The target is phenol hydroxylase from Gammaproteobacteria, possibly a single domain of it.

Target sequence: MMVNSNVESDEPIKQAHFVHVTGILKNKFVEFDYSIGTPTLYVELVLPFKQFRQFCIKHDVEELTTEQQHEVELDKLKWRHGQLD

Starting nanobody, numbered sequentially along the chain: QVQLQESGGGSVQPGGSLTLSCAASGYPFILLDFGWFRQAPGKENEGVAAIEGLEGDTTYADSVKGRFTISRDNAKDTVYLRMNSLKPEDTAIYYCASRRPYFSRRNDYDYWGQGTQVTVSS

Backbone model:
Amino acid sequence: MMVNSNVESDEPIKQAHFVHVTGILKNKFVEFDYSIGTPTLYVELVLPFKQFRQFCIKHDVEELTTEQQHEVELDKLKWRHGQLD
Amino acid sequence: QVQLQESGGGSVQPGGSLTLSCAASGYPFILLDFGWFRQAPGKENEGVAAIEGLEGDTTYADSVKGRFTISRDNAKDTVYLRMNSLKPEDTAIYYCASRRPYFSRRNDYDYWGQGTQVTVSS
């Protein structure tokens, strides 16, 4: 069986990991939202500063752009009212 | 969005001292790295001093070591550059700059103030 550089890789397609810092707790912890691939599907996490740095390095994270932050905020507002158009 | 505002520039005689301030807002201050950069007329922008990392590690350009001190005050969200023994060669526009070091694609200093003029002349 021949394998060449243009054939589908055995490695999974890597999705972007997003981190959005939302606050600092007690000057010791970073509060942040974490998502993979889809910024609106996030979990809320809290880590000490050192562990936050290690987490960001481990996952090769990206921060949300201003547009993505806006999209996340608009998604939260849809819970209150239906979509208007 | 990180916003930076410098102050404290001015004119001073050789051997004098000045302290520059940089007020930061728009992002949690403790998570930011800061640097001071300067640009003299007709010259390229150069790094002067930086305060980086969780421990506040400082670095300095060789031309200012022993004369300049960078510091930060996390309670006031302010970074300082104390400049002693100023020389005419230190004449430049000084810029405060910042970065968010915890992201793989944001290693460069992306946020810049408007600059403050420092003039050293007799």

All structures and binding effects described here were predicted by computation, and none was measured.

The first design, Y102W in the nanobody's CDR3, strengthened the modelled interaction. Like the tyrosine before it, Trp102 lay against Phe52, Arg53 and Cys56 on a target helix, while binder Phe103 lost contact with target Val19. The larger indole ring probably covered this partly nonpolar patch more fully. This design became the parent.

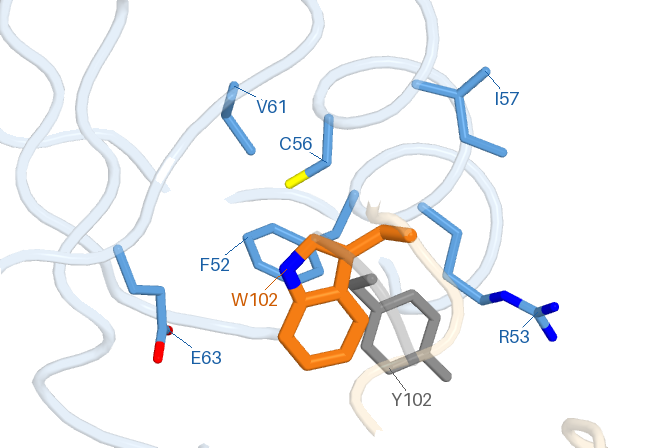
Y102W near target Phe52, Arg53 and Cys56, with the old side chain gray, the new one orange and target residues blue. The close-ups each come from a single predicted structure, whose polar contacts are dashed; the discussion ignores those that don't recur across predictions.

I30M, in CDR1, weakened the modelled interaction. Ile30 had rested on target Ile24 and Phe49. Methionine is also hydrophobic, though unbranched and more flexible, but no reliable pose emerged to show why it fared worse in this parent.

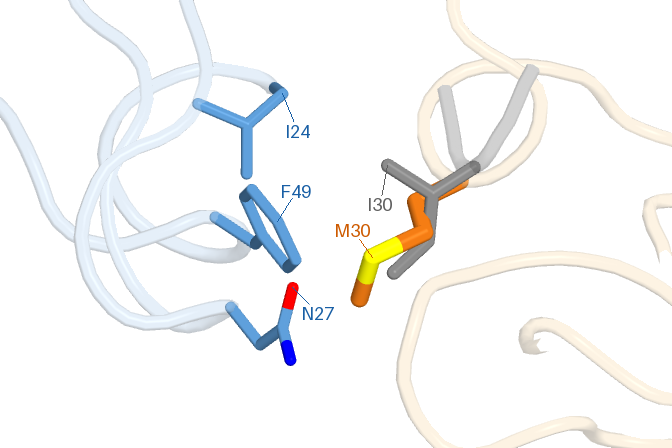
I30M with target Ile24, Asn27 and Phe49.

With P28G, the modelled interaction was weaker than the parent's. The CDR1 proline had touched target Val21 and Ile24. The variant could not be placed confidently, but glycine presumably gave up that nonpolar contact and loosened the loop.

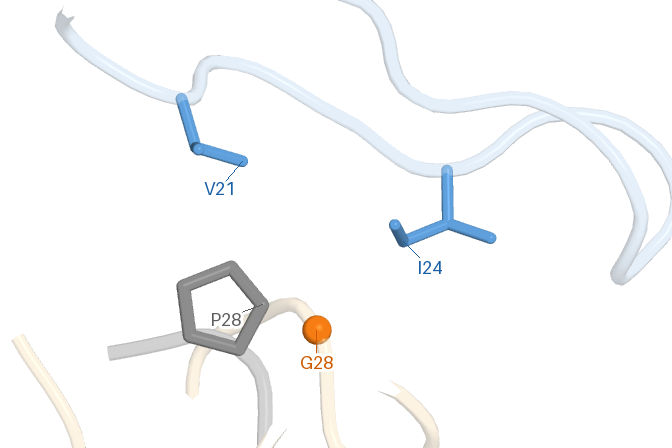
P28G beside target Val21 and Ile24.

I30R made the modelled interaction weaker. Arginine kept isoleucine's contact with target Phe49 and formed a hydrogen bond to target Asn27, but no longer touched Ile24. The new bond apparently did not repay the cost of putting a charge beside a hydrophobic surface.

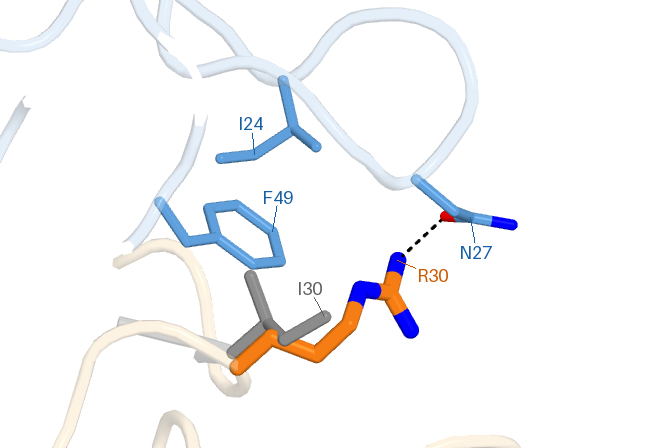
I30R among target Ile24, Asn27 and Phe49.

The modelled interaction weakened with L31P. In CDR1, Leu31 had nestled among target Val21, Ile24, Val30 and Phe49. Proline is shorter and restricts the backbone, so it may have failed to fill this hydrophobic site, although its pose was uncertain.

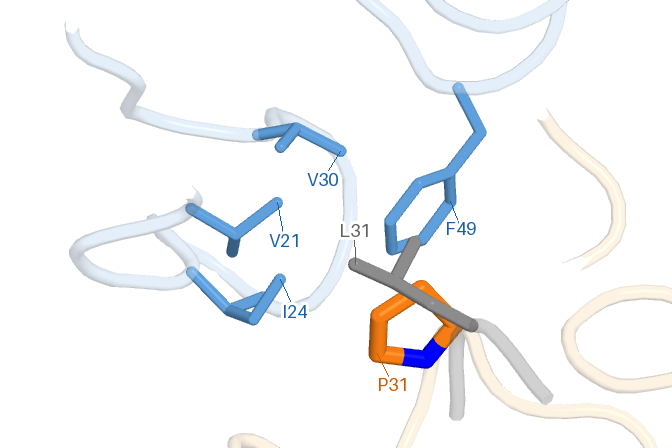
L31P with target Val21, Ile24, Val30 and Phe49.

R100P/W102Y, both in CDR3, gave a weaker modelled interaction and no dependable pose. The pair removed Arg100's salt bridge to target Glu63 and returned the smaller ring to the position facing target Phe52, Arg53 and Cys56. Tyrosine had already done less well there, so the proline's share was unclear.

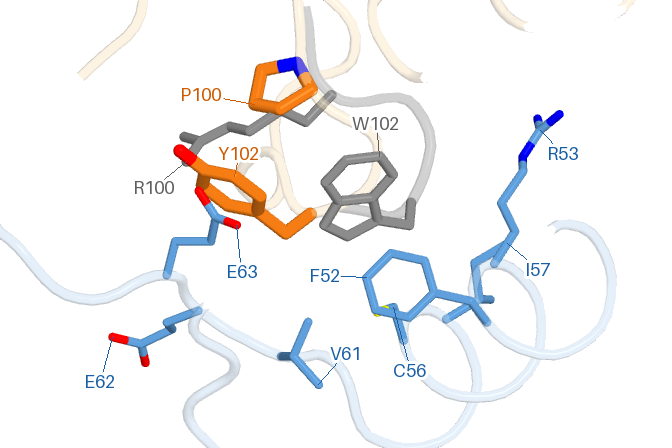
R100P/W102Y laid onto the parent's pose, near target Phe52, Arg53, Cys56 and Glu63.

Y27W weakened the modelled interaction. Tyr27, in CDR1, had leaned on Val21 in a target strand. Tryptophan may have been too bulky there, but the complex was too uncertain to confirm it.

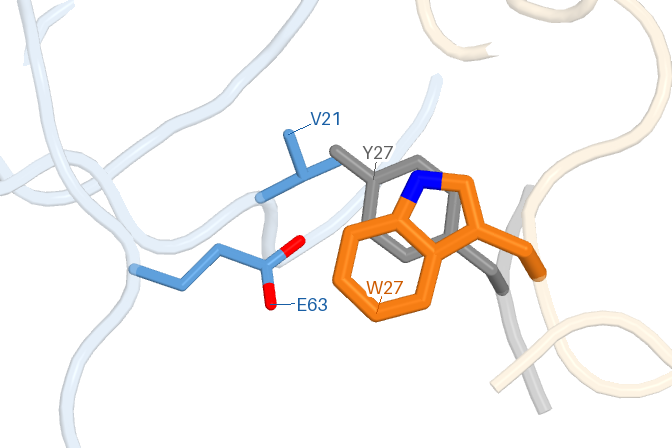
Y27W near target Val21 and Glu63.

F103S left the modelled interaction weaker. The CDR3 phenylalanine had lain along target Val61, Glu62 and Glu63, whereas serine made no lasting contact. Binder Trp102 picked up Val61 and Glu63, but binder Pro28, Ile30 and Leu54 lost target Ile24, Phe49 and Lys50, respectively. A small polar side chain seemed unable to support this end of the interface.

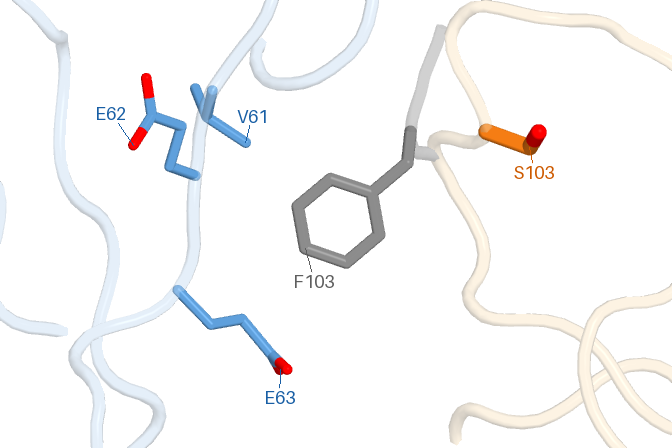
F103S beside target Val61, Glu62 and Glu63.

For P28R/L54V, the modelled interaction was weaker. The pair put a charge where Pro28 had met target Val21 and Ile24, and shortened CDR2's Leu54, which had touched target Phe49, Lys50 and Arg53. With two changes and no trustworthy pose, neither could be singled out.

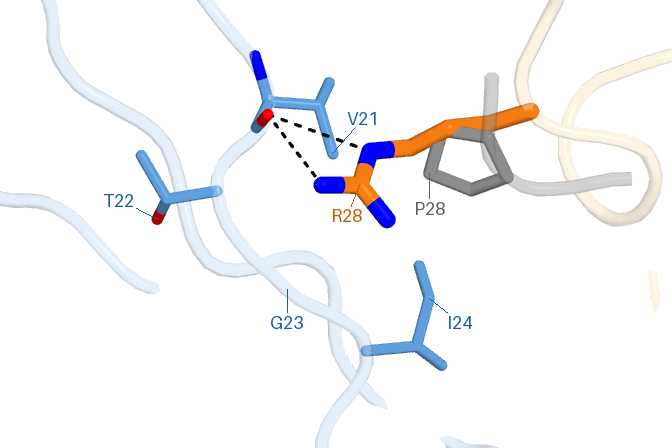
P28R, from P28R/L54V, with target Val21, Thr22, Gly23 and Ile24.

Y27F/L31W made the modelled interaction far weaker, and the binder could not be placed reliably. Tyr27 lost only its hydroxyl beside target Val21, while Leu31 grew considerably among target Val21, Ile24, Val30 and Phe49. Crowding of that site was plausible, but neither mutation was tested alone.

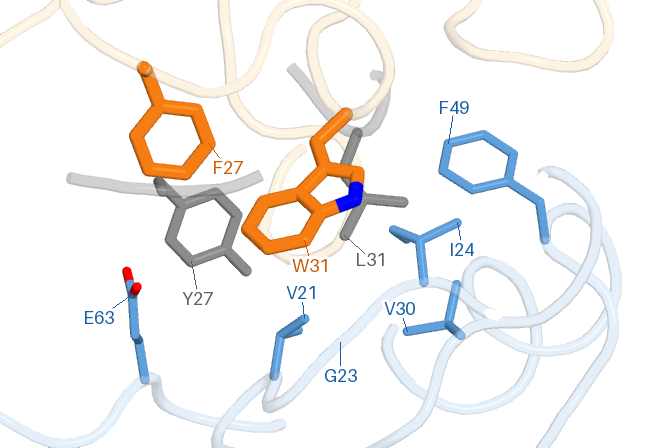
Y27F/L31W near target Val21, Ile24, Val30 and Phe49.

L54R weakened the modelled interaction. Leucine had rested against target Phe49, Lys50 and Arg53, and the long side chains of the last two offer nonpolar surface despite their charged tips. Arginine may have been repelled by those charges, though its position was unresolved.

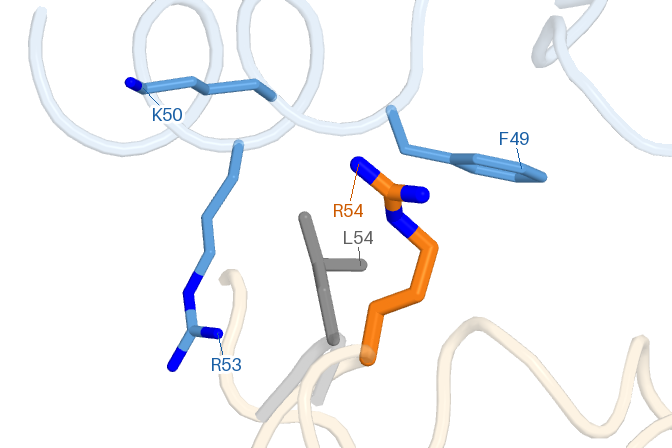
L54R facing target Phe49, Lys50 and Arg53.

A weaker modelled interaction followed Y27D. Short, charged aspartate lost the tyrosine's contact with target Val21 and found no stable replacement, suggesting a poor match to that nonpolar surface. Binder Trp102 now reached Val21, while binder Leu54 lost target Lys50.

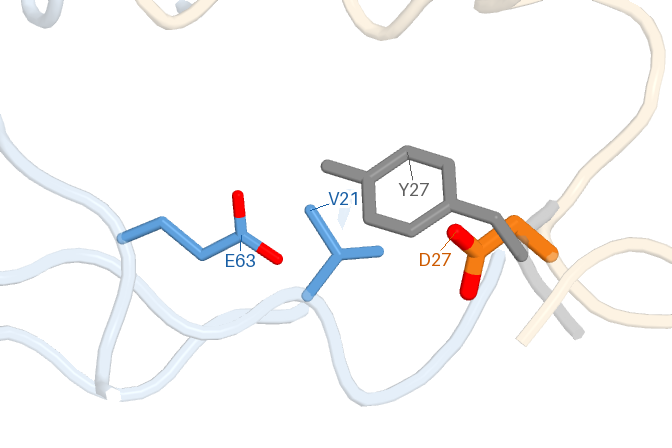
Y27D with target Val21 and Glu63.

With Y27R, the modelled interaction became far weaker and the pose unreliable. Neither charge had now succeeded in replacing the tyrosine against target Val21, which suggested a preference for an uncharged ring of about that size. The contacts did not explain why arginine cost so much.

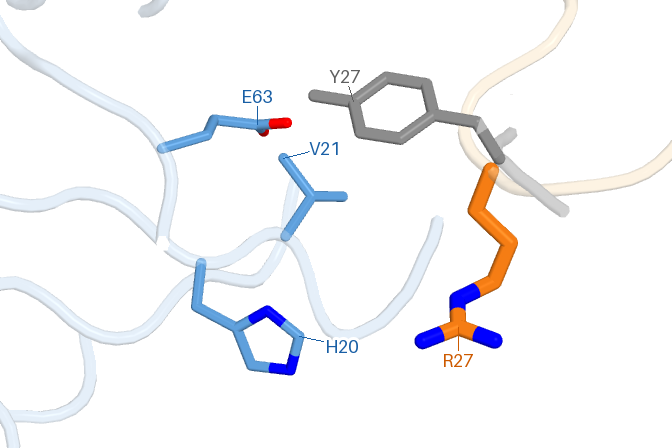
Y27R laid onto the parent's pose, near target His20, Val21 and Glu63.

L31E/F103Q weakened the modelled interaction greatly and gave no credible pose. Leu31 had occupied the target's hydrophobic cluster around Val21 and Ile24, and Phe103 had covered target Val61 and its neighbours. Making both polar probably undermined two anchors at once, and burying glutamate's charge would be especially costly.

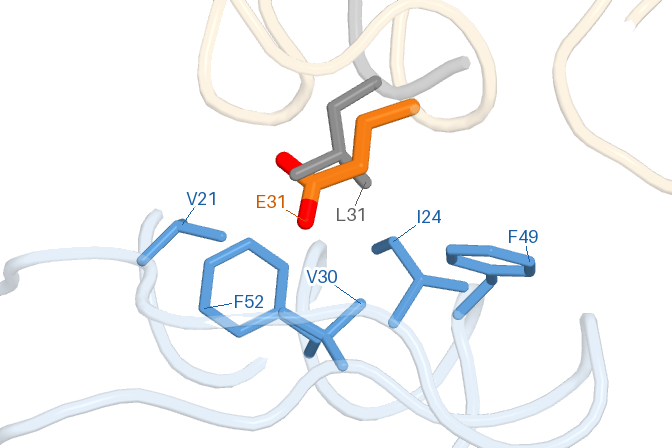
L31E, from L31E/F103Q, among target Val21, Ile24, Val30, Phe49 and Phe52.

P28F made the modelled interaction stronger. Phenylalanine kept proline's contacts with target Val21 and Ile24 and added Thr22 and Gly23 between them. Glycine has no side chain, so it probably left room for a flat ring to lie against the strand. Binder Arg105 also gained contact with target Asp60. This design, carrying P28F/Y102W, became the parent.

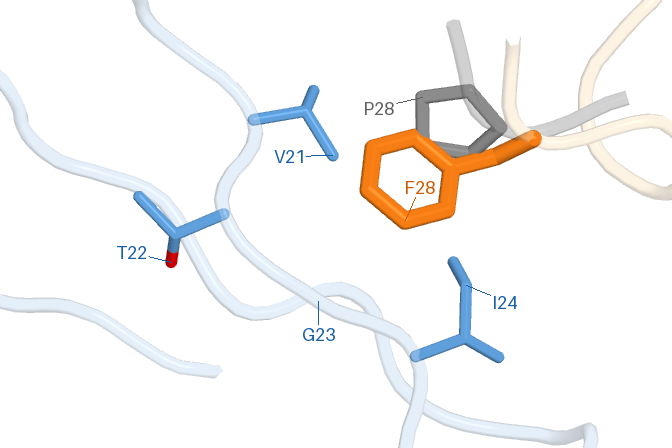
P28F along target Val21, Thr22, Gly23 and Ile24.

The modelled interaction grew stronger with P101A/F103L, in CDR3. Pro101 had simply touched target Arg53, whereas Ala101 hydrogen-bonded to it through the backbone. Leu103 kept only target Val61 of phenylalanine's three partners, and binder Trp102 spread onto target Val19, Val61 and Glu63. Meanwhile, binder Leu31 lost target Phe49, and binder Arg105 lost its contact and salt bridge with target Asp60.

The loop may have settled more favorably while keeping a hydrophobic residue at 103, as it had not with serine. The two mutations could not be credited separately, and both entered the parent.

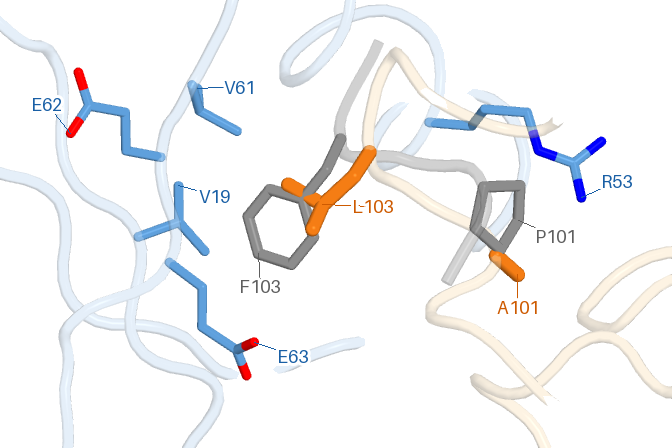
P101A/F103L with target Val19, Arg53, Val61, Glu62 and Glu63.

I30M, tried on this newer parent, strengthened the modelled interaction and was kept. Methionine retained isoleucine's contact with target Phe49 and exchanged Ile24 for Asn27. Arginine had reached the same two residues, but methionine did so without a charge. Since I30M had been unfavorable earlier, its benefit apparently depended on the intervening mutations, perhaps the nearby Phe28, though the contacts did not establish which.

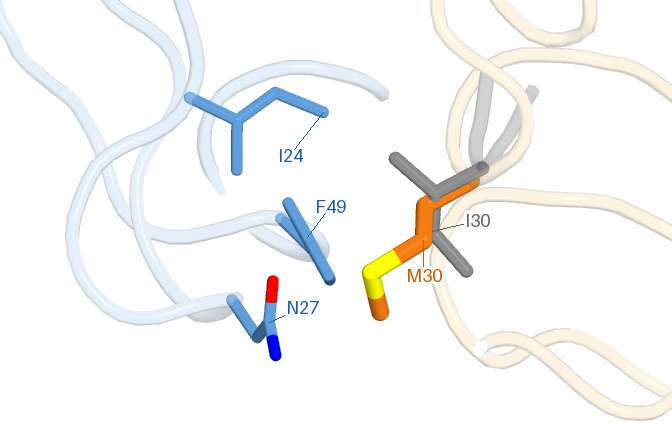
I30M in the newer parent, with target Ile24, Asn27 and Phe49.

R100W left the modelled interaction far weaker. Arginine had lain against target Glu63 and formed a salt bridge with it, while tryptophan offered only a hydrogen bond. Binder Glu55 also lost contact with target Phe49. A neutral ring was probably a poor substitute for a positive charge beside the carboxylate.

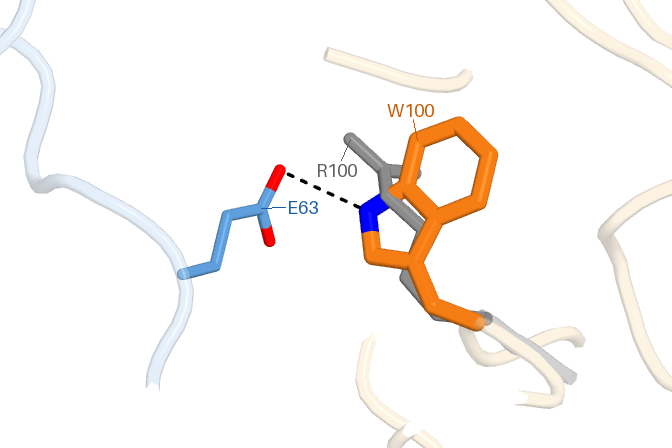
R100W beside target Glu63.

The best design overall carried P28F/I30M/P101A/Y102W/F103L. Its modelled interaction was far stronger than the starting nanobody's, and its interface was predicted with confidence.

Final sequence: QVQLQESGGGSVQPGGSLTLSCAASGYFFMLLDFGWFRQAPGKENEGVAAIEGLEGDTTYADSVKGRFTISRDNAKDTVYLRMNSLKPEDTAIYYCASRRAWLSRRNDYDYWGQGTQVTVSS

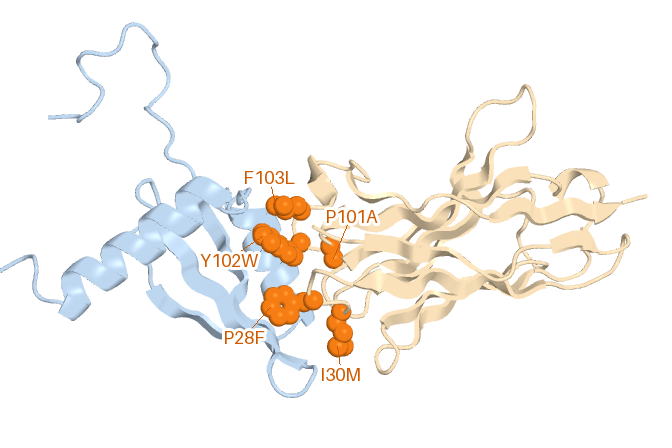
The final complex, with the target pale blue, the binder pale orange and side chains that differ from the start as orange spheres.

On this target, the predictions favored broad hydrophobic coverage with polar contacts alongside. In CDR1, that meant Phe28 over target Val21, Gly23 and Ile24, and Leu31 among target Val21, Ile24 and Val30. Met30 suited target Asn27 and Phe49, but only once the other mutations were present. Tyr27 was best left alone, although the final model showed no steady target contact for it. In CDR2, they favored keeping Leu54 against target Phe49, Phe52 and Arg53.

In CDR3, the predictions favored a large aromatic at 102, where tryptophan spanned target Val19, Val21, Phe52, Cys56, Val61 and Glu63. They also favored a hydrophobic residue at 103 against target Val61, with leucine and Ala101 succeeding as a pair. The target's acidic loop suited positive charge, with binder Arg100 paired to Glu63 and binder Arg106 to Asp60, while the backbones of binder Gly53 and Ala101 hydrogen-bonded to target Arg53.

The changes to avoid, by these predictions, were charges at binder positions 27, 30 and 54, glycine at 28, replacing Leu31, a small polar residue at 103, and giving up the salt bridge at 100.